# Mutating a minibinder against a HigA family antidote protein

The binder covered a largely helical surface of the HigA family addiction module antidote protein from Enterobacterales. There, a patch of methionine, phenylalanine and leucine side chains lay among acidic residues and polar loops.

Target sequence: MDTIKREPTTVGEMLTEEFLKPLDMSQEFFGQKLGMSRKVINQICTDKRRLTFDEAVNMAILLNTDPDFWINVQAAHDRWQARQEINKRIDNGVQPLFKAAHI

Starting binder, 84 residues: SMTIEEYVKEGIEYLRSDNHADFFRLMAKFGRENPDKVDEIVEKLLEALKDDPELAKIVVNTFSTLNIIFAIPASGKSIEEAMQ

Computed backbone of the complex, before any changes:
Amino acid sequence: MDTIKREPTTVGEMLTEEFLKPLDMSQEFFGQKLGMSRKVINQICTDKRRLTFDEAVNMAILLNTDPDFWINVQAAHDRWQARQEINKRIDNGVQPLFKAAHI
Amino acid sequence: SMTIEEYVKEGIEYLRSDNHADFFRLMAKFGRENPDKVDEIVEKLLEALKDDPELAKIVVNTFSTLNIIFAIPASGKSIEEAMQ
Repeated sequence: MDTIKREPTTVGEMLTEEFLKPLDMSQEFFGQKLGMSRKVINQICTDKRRLTFDEAVNMAILLNTDPDFWINVQAAHDRWQARQEINKRIDNGVQPLFKAAHI
Repeated sequence: SMTIEEYVKEGIEYLRSDNHADFFRLMAKFGRENPDKVDEIVEKLLEALKDDPELAKIVVNTFSTLNIIFAIPASGKSIEEAMQ
């Protein structure tokens, strides 16, 4: 019963609030180290762009986190969001192909 | 303000609900506000999680990263100097 009750931290919040700001690291400098433009870094920081697998791995290397840290941050928010979206779409008429009693 | 025991309780709730990101942020907040108690909260978390080595590993990894993040500003170096 330990389901996520509120929206977890996003990738953009984690990167901005817990890495870039405390380290006084600009988006421009971070982008140069990742081989990405400042515009793309800003899109990640404002949650307008998802991390690719390669980007998540490169961020873990650059920021000295566990290899799967950024993958897990993104996945935790994705899991929460999927539950919100599934409920909304069922309420709007999308139905499962199978009922639990048939499976 | 929250006590160390309240931080431990909330942190374990995040870990057991598979919300490692908010656990990380909660511990970052604790370490910024209570830098002299970081070893203490780690010990309390590991004792509370002695029955769950997978979650205990998440605690160790979280504080390994946070200790680096805390050390660079405390050194007085810019991030560019620290990463050279």

All structures and outcomes here were computed, and none came from a binding measurement. Each variant was built on the best design so far, called the template, and compared with it. Mutations always refer to the binder.

## F24M

Binder F24, in helix 2, rested against target M14, F19 and F69. F24M was predicted to improve binding, and it entered the template. Methionine touched the same residues, while binder E10 gained a salt bridge to target R6 and binder D18 gained hydrogen bonds to target N72. The flexible side chain may have let this template settle differently.

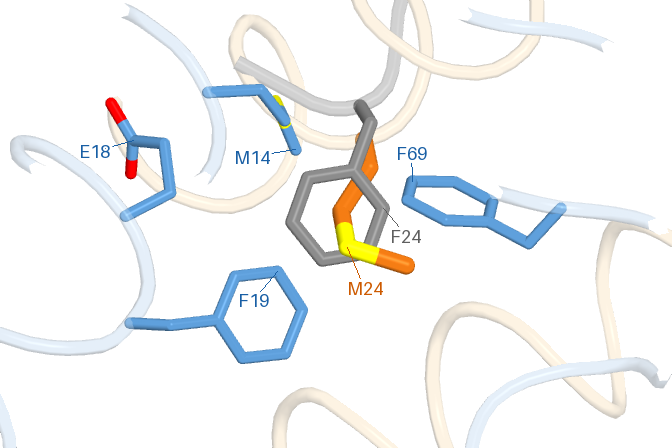
F24M beside target M14, E18, F19 and F69, with the old side chain gray, the new one orange and target residues blue. Throughout, dashed lines are the polar contacts of just the one model drawn; the description keeps to bonds found in a majority of the models.

## I72M

Binder I72, in helix 4, touched target L23. The predicted effect of I72M was neutral, so the template stayed. Methionine kept that contact, suggesting that either hydrophobic shape sufficed.

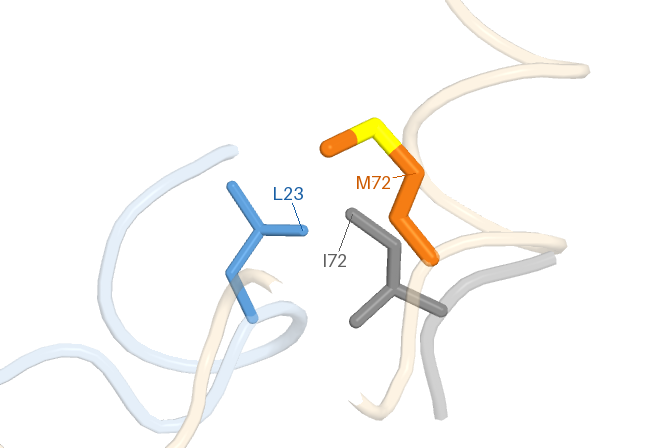
I72M beside target L23.

## H20F/M24F

In helix 2, binder H20 contacted target F69 and N72, with a backbone hydrogen bond to the latter, and binder M24 touched target M14, F19 and F69. The pair was predicted to hurt binding and was dropped. Binder F24 kept the hydrophobic contacts and added target E18, but binder F20 found no stable partner, and bonds to target R6 disappeared. Either mutation could have contributed.

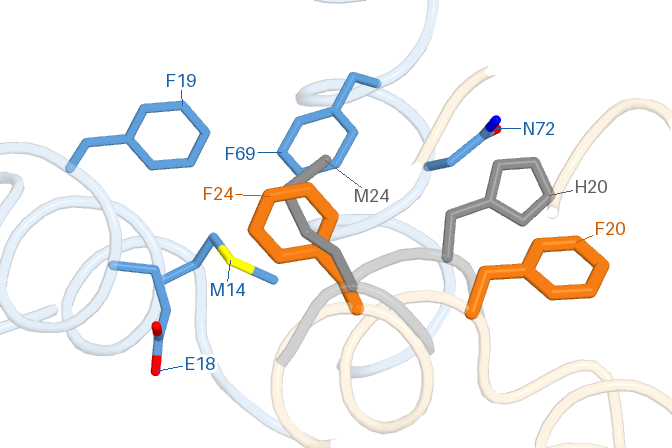
H20F/M24F with target M14, E18, F19, F69 and N72.

## D22L/N61Q/I79V

Binder D22 (helix 2) hydrogen-bonded to the backbone and side chain of target T9, binder N61 (helix 4) bonded to target D66, and binder I79 (helix 5) touched target L23, M25 and F29. This variant was expected to bind far less avidly than the template and was discarded. Leucine lay against target R6 and P8, glutamine touched target D66 without bonding, and valine lost target F29. Binder D18 also lost hydrogen bonds, so the shrinking polar network was a plausible cause.

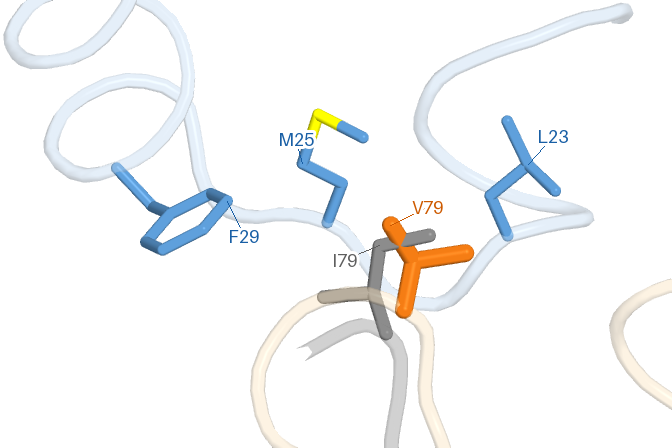
I79V beside target L23, M25 and F29.

## D18E/D22N/R32W

Binder loop residue D18 bonded to target N72 and R79, binder D22 held target T9, and binder R32 (helix 2) formed a salt bridge with target E18. These mutations were computed to make binding far worse, and none was kept. Asparagine still bonded to target T9, but glutamate only grazed target R79, and tryptophan lay against target P22. Binder H20 also disengaged. The lost salt bridges may have outweighed the new packing.

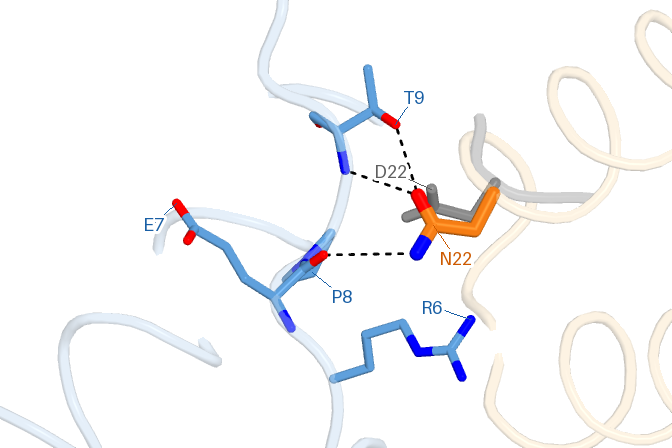
D22N beside target R6, E7, P8 and T9.

## D22L/N61K/I69M

Binder D22 and N61 bonded to target T9 and D66 respectively, and binder I69 (helix 4) touched target F19. Relative to the template, this was a far poorer predicted binder and was set aside. Methionine added target P22 and L23, but leucine and lysine lost their predecessors' hydrogen bonds. Leucine's side chain cannot accept a hydrogen bond, a possible liability in both D22L variants.

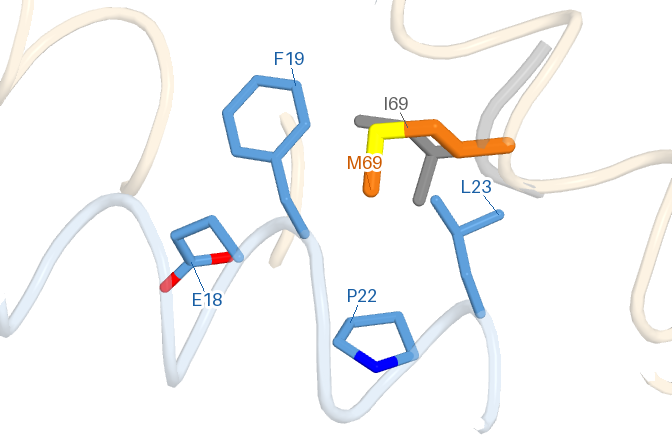
I69M beside target E18, F19, P22 and L23.

## H20R/A21G

Binder H20 contacted target F69 and N72, and its helix neighbor A21 touched target T9, M14 and V73. H20R/A21G was predicted to improve binding, and both mutations were carried forward. Arginine kept histidine's contacts and added salt bridges to target D66 and D68, while glycine only skimmed the surface and binder N19 reached target A76. Charge pairing or the room left by glycine may have helped; neither mutation was tested alone.

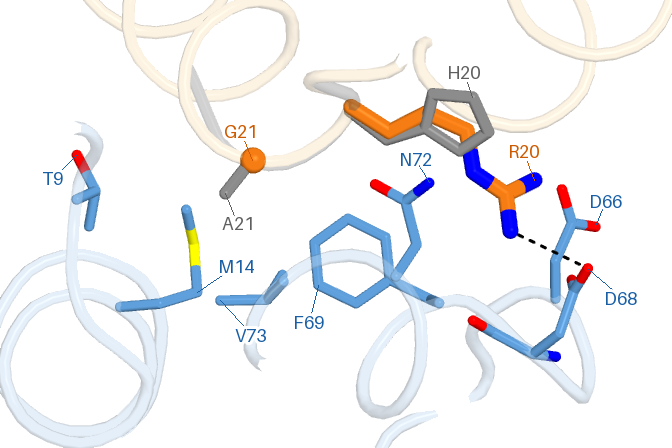
H20R/A21G with target D66, D68, F69, N72 and V73.

## M24F/N67R

Binder M24 now touched target F19 and F69, while binder N67 (helix 4) had no lasting contact. The computed effect was neutral, leaving the template unchanged. Phenylalanine added target E18, and arginine found no partner. Methionine's earlier advantage apparently depended on its surroundings.

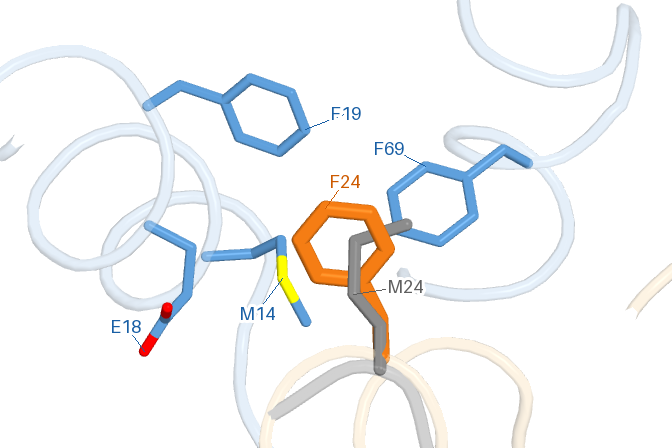
M24F beside target M14, E18, F19 and F69.

## I4E/M24F/P73I

Binder I4 (helix 1) had no stable target contact, binder M24 touched target F19 and F69, and binder P73 (helix 4) grazed target P22. Together the mutations were predicted to help binding, and this became the template. Isoleucine settled against target P22, phenylalanine again added target E18, and glutamate stayed unengaged. Better packing at binder position 73, or removal of a helix-straining proline, could explain the gain, although neither was isolated.

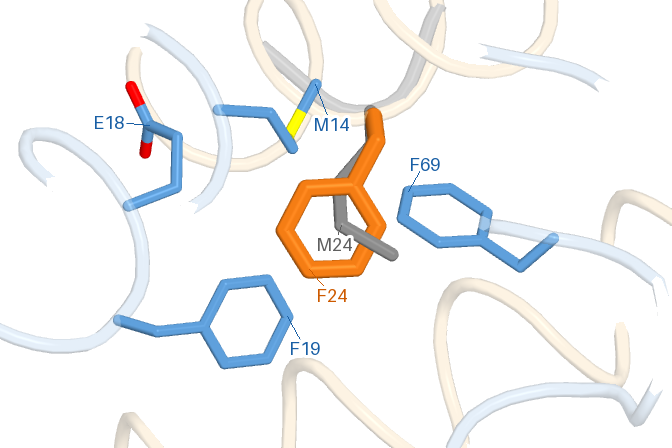
M24F with target M14, E18, F19 and F69.

## Y14F/R25E

Binder Y14 (helix 1) had no persistent contact in this template. Binder R25 (helix 2) hydrogen-bonded to target T9, lay along target M14 and E17, and formed a salt bridge with target E18. The variant was predicted to bind less avidly and was dropped. Phenylalanine remained unengaged. Glutamate kept the hydrogen bond but put a negative charge beside target E18, probably replacing attraction with repulsion.

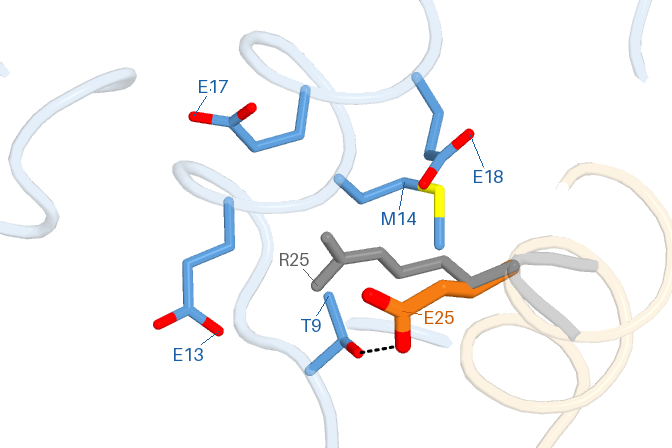
R25E beside target T9, E13, M14, E17 and E18.

## D18E/R20A/G21E

Binder D18 bonded to target N72 and R79, binder R20 engaged target D68, F69 and N72, and binder G21 skimmed the nearby surface. These mutations made modelled binding worse and were not kept. Binder positions 18 and 20 lost all stable contact, which the new packing of binder E21 against target N72 and V73 apparently could not offset.

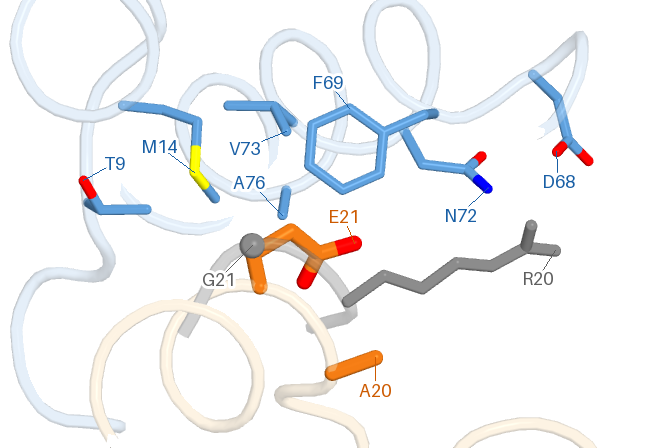
R20A/G21E with target D68, F69, N72, V73 and A76.

## R25E/A28Q/I79L

Binder R25 paired with target E18, which binder A28 (helix 2) grazed, and binder I79 touched target F29. Relative to the template, the variant was a far poorer predicted binder and was discarded. Glutamine hydrogen-bonded to target E18, and leucine met target L23 and M25. Glutamate again sat near the like charge of target E18, a likely penalty, though the contacts did not explain the larger drop.

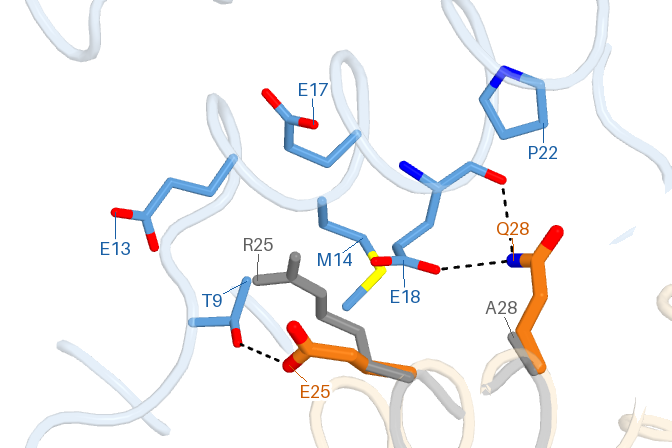
R25E/A28Q with target T9, M14, E17, E18 and P22.

## E4M/R20K/I72V

Binder E4 had no stable partner, binder R20 engaged target D68, F69 and N72, and binder I72 touched target L23. The mutations were expected to make no difference to binding, and the template stayed. Lysine kept arginine's partners and also paired with target D66, valine retained target L23, and methionine stayed unengaged. Similar chemistry at the contacting positions seemed sufficient.

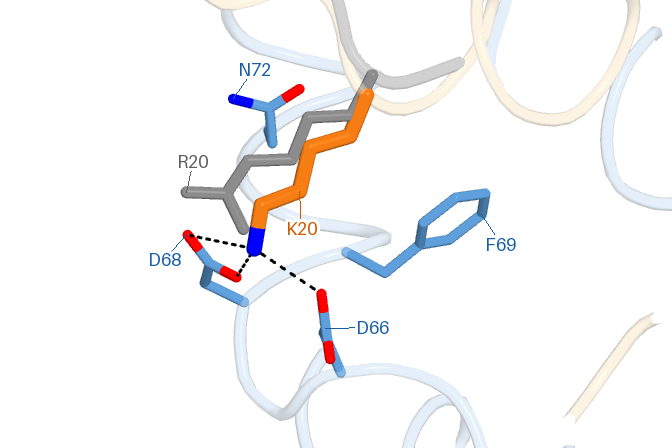
R20K beside target D66, D68, F69 and N72.

## R20Q

Binder R20 formed a salt bridge with target D68 and rested on target F69 and N72. The predicted effect of R20Q was neutral, so arginine remained. Glutamine hydrogen-bonded to target D66 and N72 and still touched target F69, suggesting that positive charge was dispensable. Binder D18 lost its salt bridge and its bonds to target N72 without evident net cost.

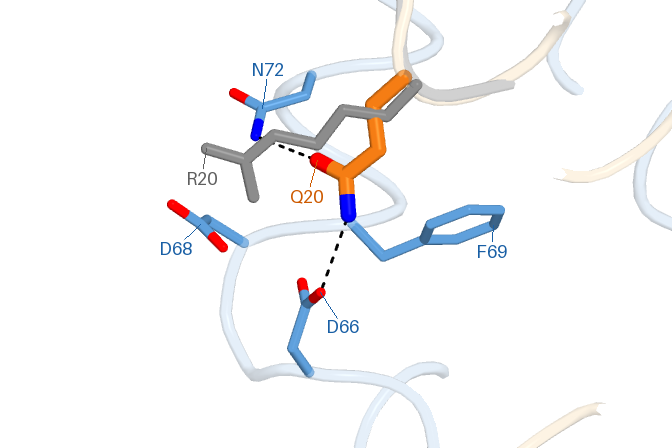
R20Q beside target D66, D68, F69 and N72.

## D18K/R25K/R32Y

Binder D18 paired with target R79, while binder R25 and R32 both paired with target E18. This combination was predicted to hurt binding and was dropped. Binder K18 kept only a backbone bond to target R79, binder K25 shifted its salt bridge to target E13, and tyrosine grazed target P22. Loss of the original charge pairs was a plausible cause.

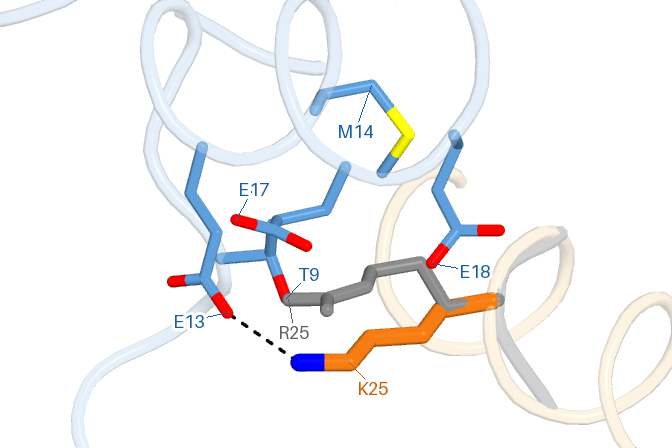
R25K beside target T9, E13, M14, E17 and E18.

## G21S/T65V/I69T

Binder G21 lightly touched the target. In helix 4, binder T65 contacted target F19 and hydrogen-bonded to the backbone of target N64, while binder I69 covered target F19 and L23. The variant was predicted to bind far less avidly and was discarded. Serine made only glancing contacts, valine lost the hydrogen bond, threonine lost target F19, and binder D18 lost hydrogen bonds. Both polar and hydrophobic losses may have contributed.

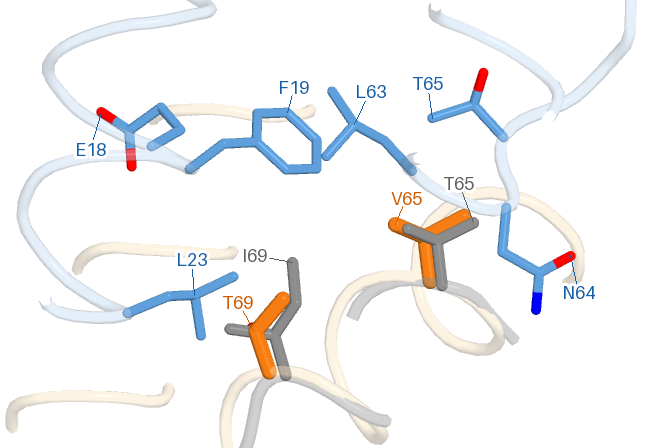
T65V/I69T with target F19, L23, L63, N64 and T65.

## R20H/I72F

Binder R20 engaged target D68, F69 and N72, and binder I72 touched target L23. The pair left modelled binding about the same, and the template stayed. Histidine kept only target N72, and phenylalanine kept target L23. This again suggested that the salt bridge at binder position 20 was optional.

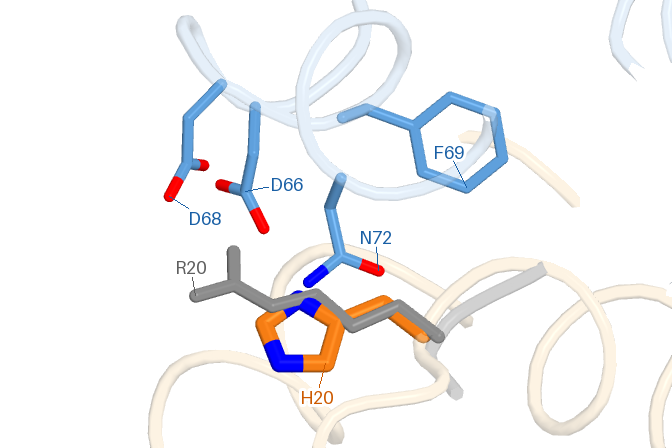
R20H beside target D66, D68, F69 and N72.

## The final design

The best design carried I4E/H20R/A21G/P73I, with binder position 24 back at phenylalanine. It was predicted to bind far better than the starting design, and its interface was modelled with confidence.

Final sequence: SMTEEEYVKEGIEYLRSDNRGDFFRLMAKFGRENPDKVDEIVEKLLEALKDDPELAKIVVNTFSTLNIIFAIIASGKSIEEAMQ

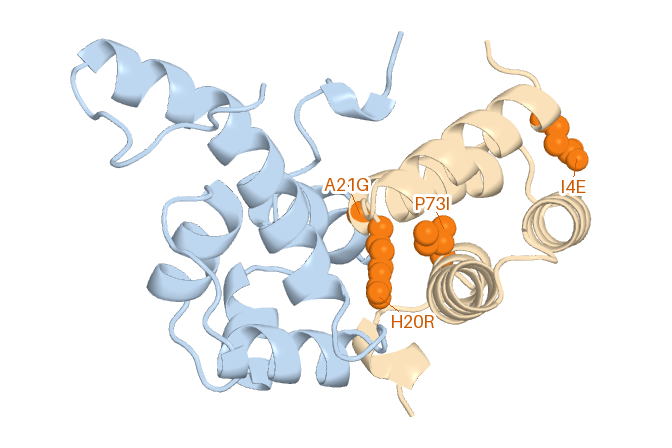
The final complex, with the target pale blue, the binder pale orange and side chains differing from the start as orange spheres.

## What the target wanted from a binder

The predictions favored hydrophobic packing bordered by matched polar groups. Binder position 24 took phenylalanine or methionine against target F19 and F69. Binder I69 covered target F19 and L23, binder I73 met target P22, and binder position 72 tolerated several hydrophobic side chains against target L23.

The favored polar contacts were binder R25 and R32 with target E18, binder D22 with target T9, binder N61 with target D66, and binder T65 with the backbone of target N64. Aspartate was favored at binder position 18, near target R79, although its salt bridge was not always needed. Binder position 20 accepted arginine, lysine, glutamine or histidine, all of which kept contact with target N72, and the best design had glycine beside it.

The predictions disfavored variants with glutamate at binder position 25, leucine at 22, alanine or phenylalanine at 20, aromatic residues at 32, or valine at 65 with threonine at 69. These mutations all came in combinations, so their individual costs remained inferences.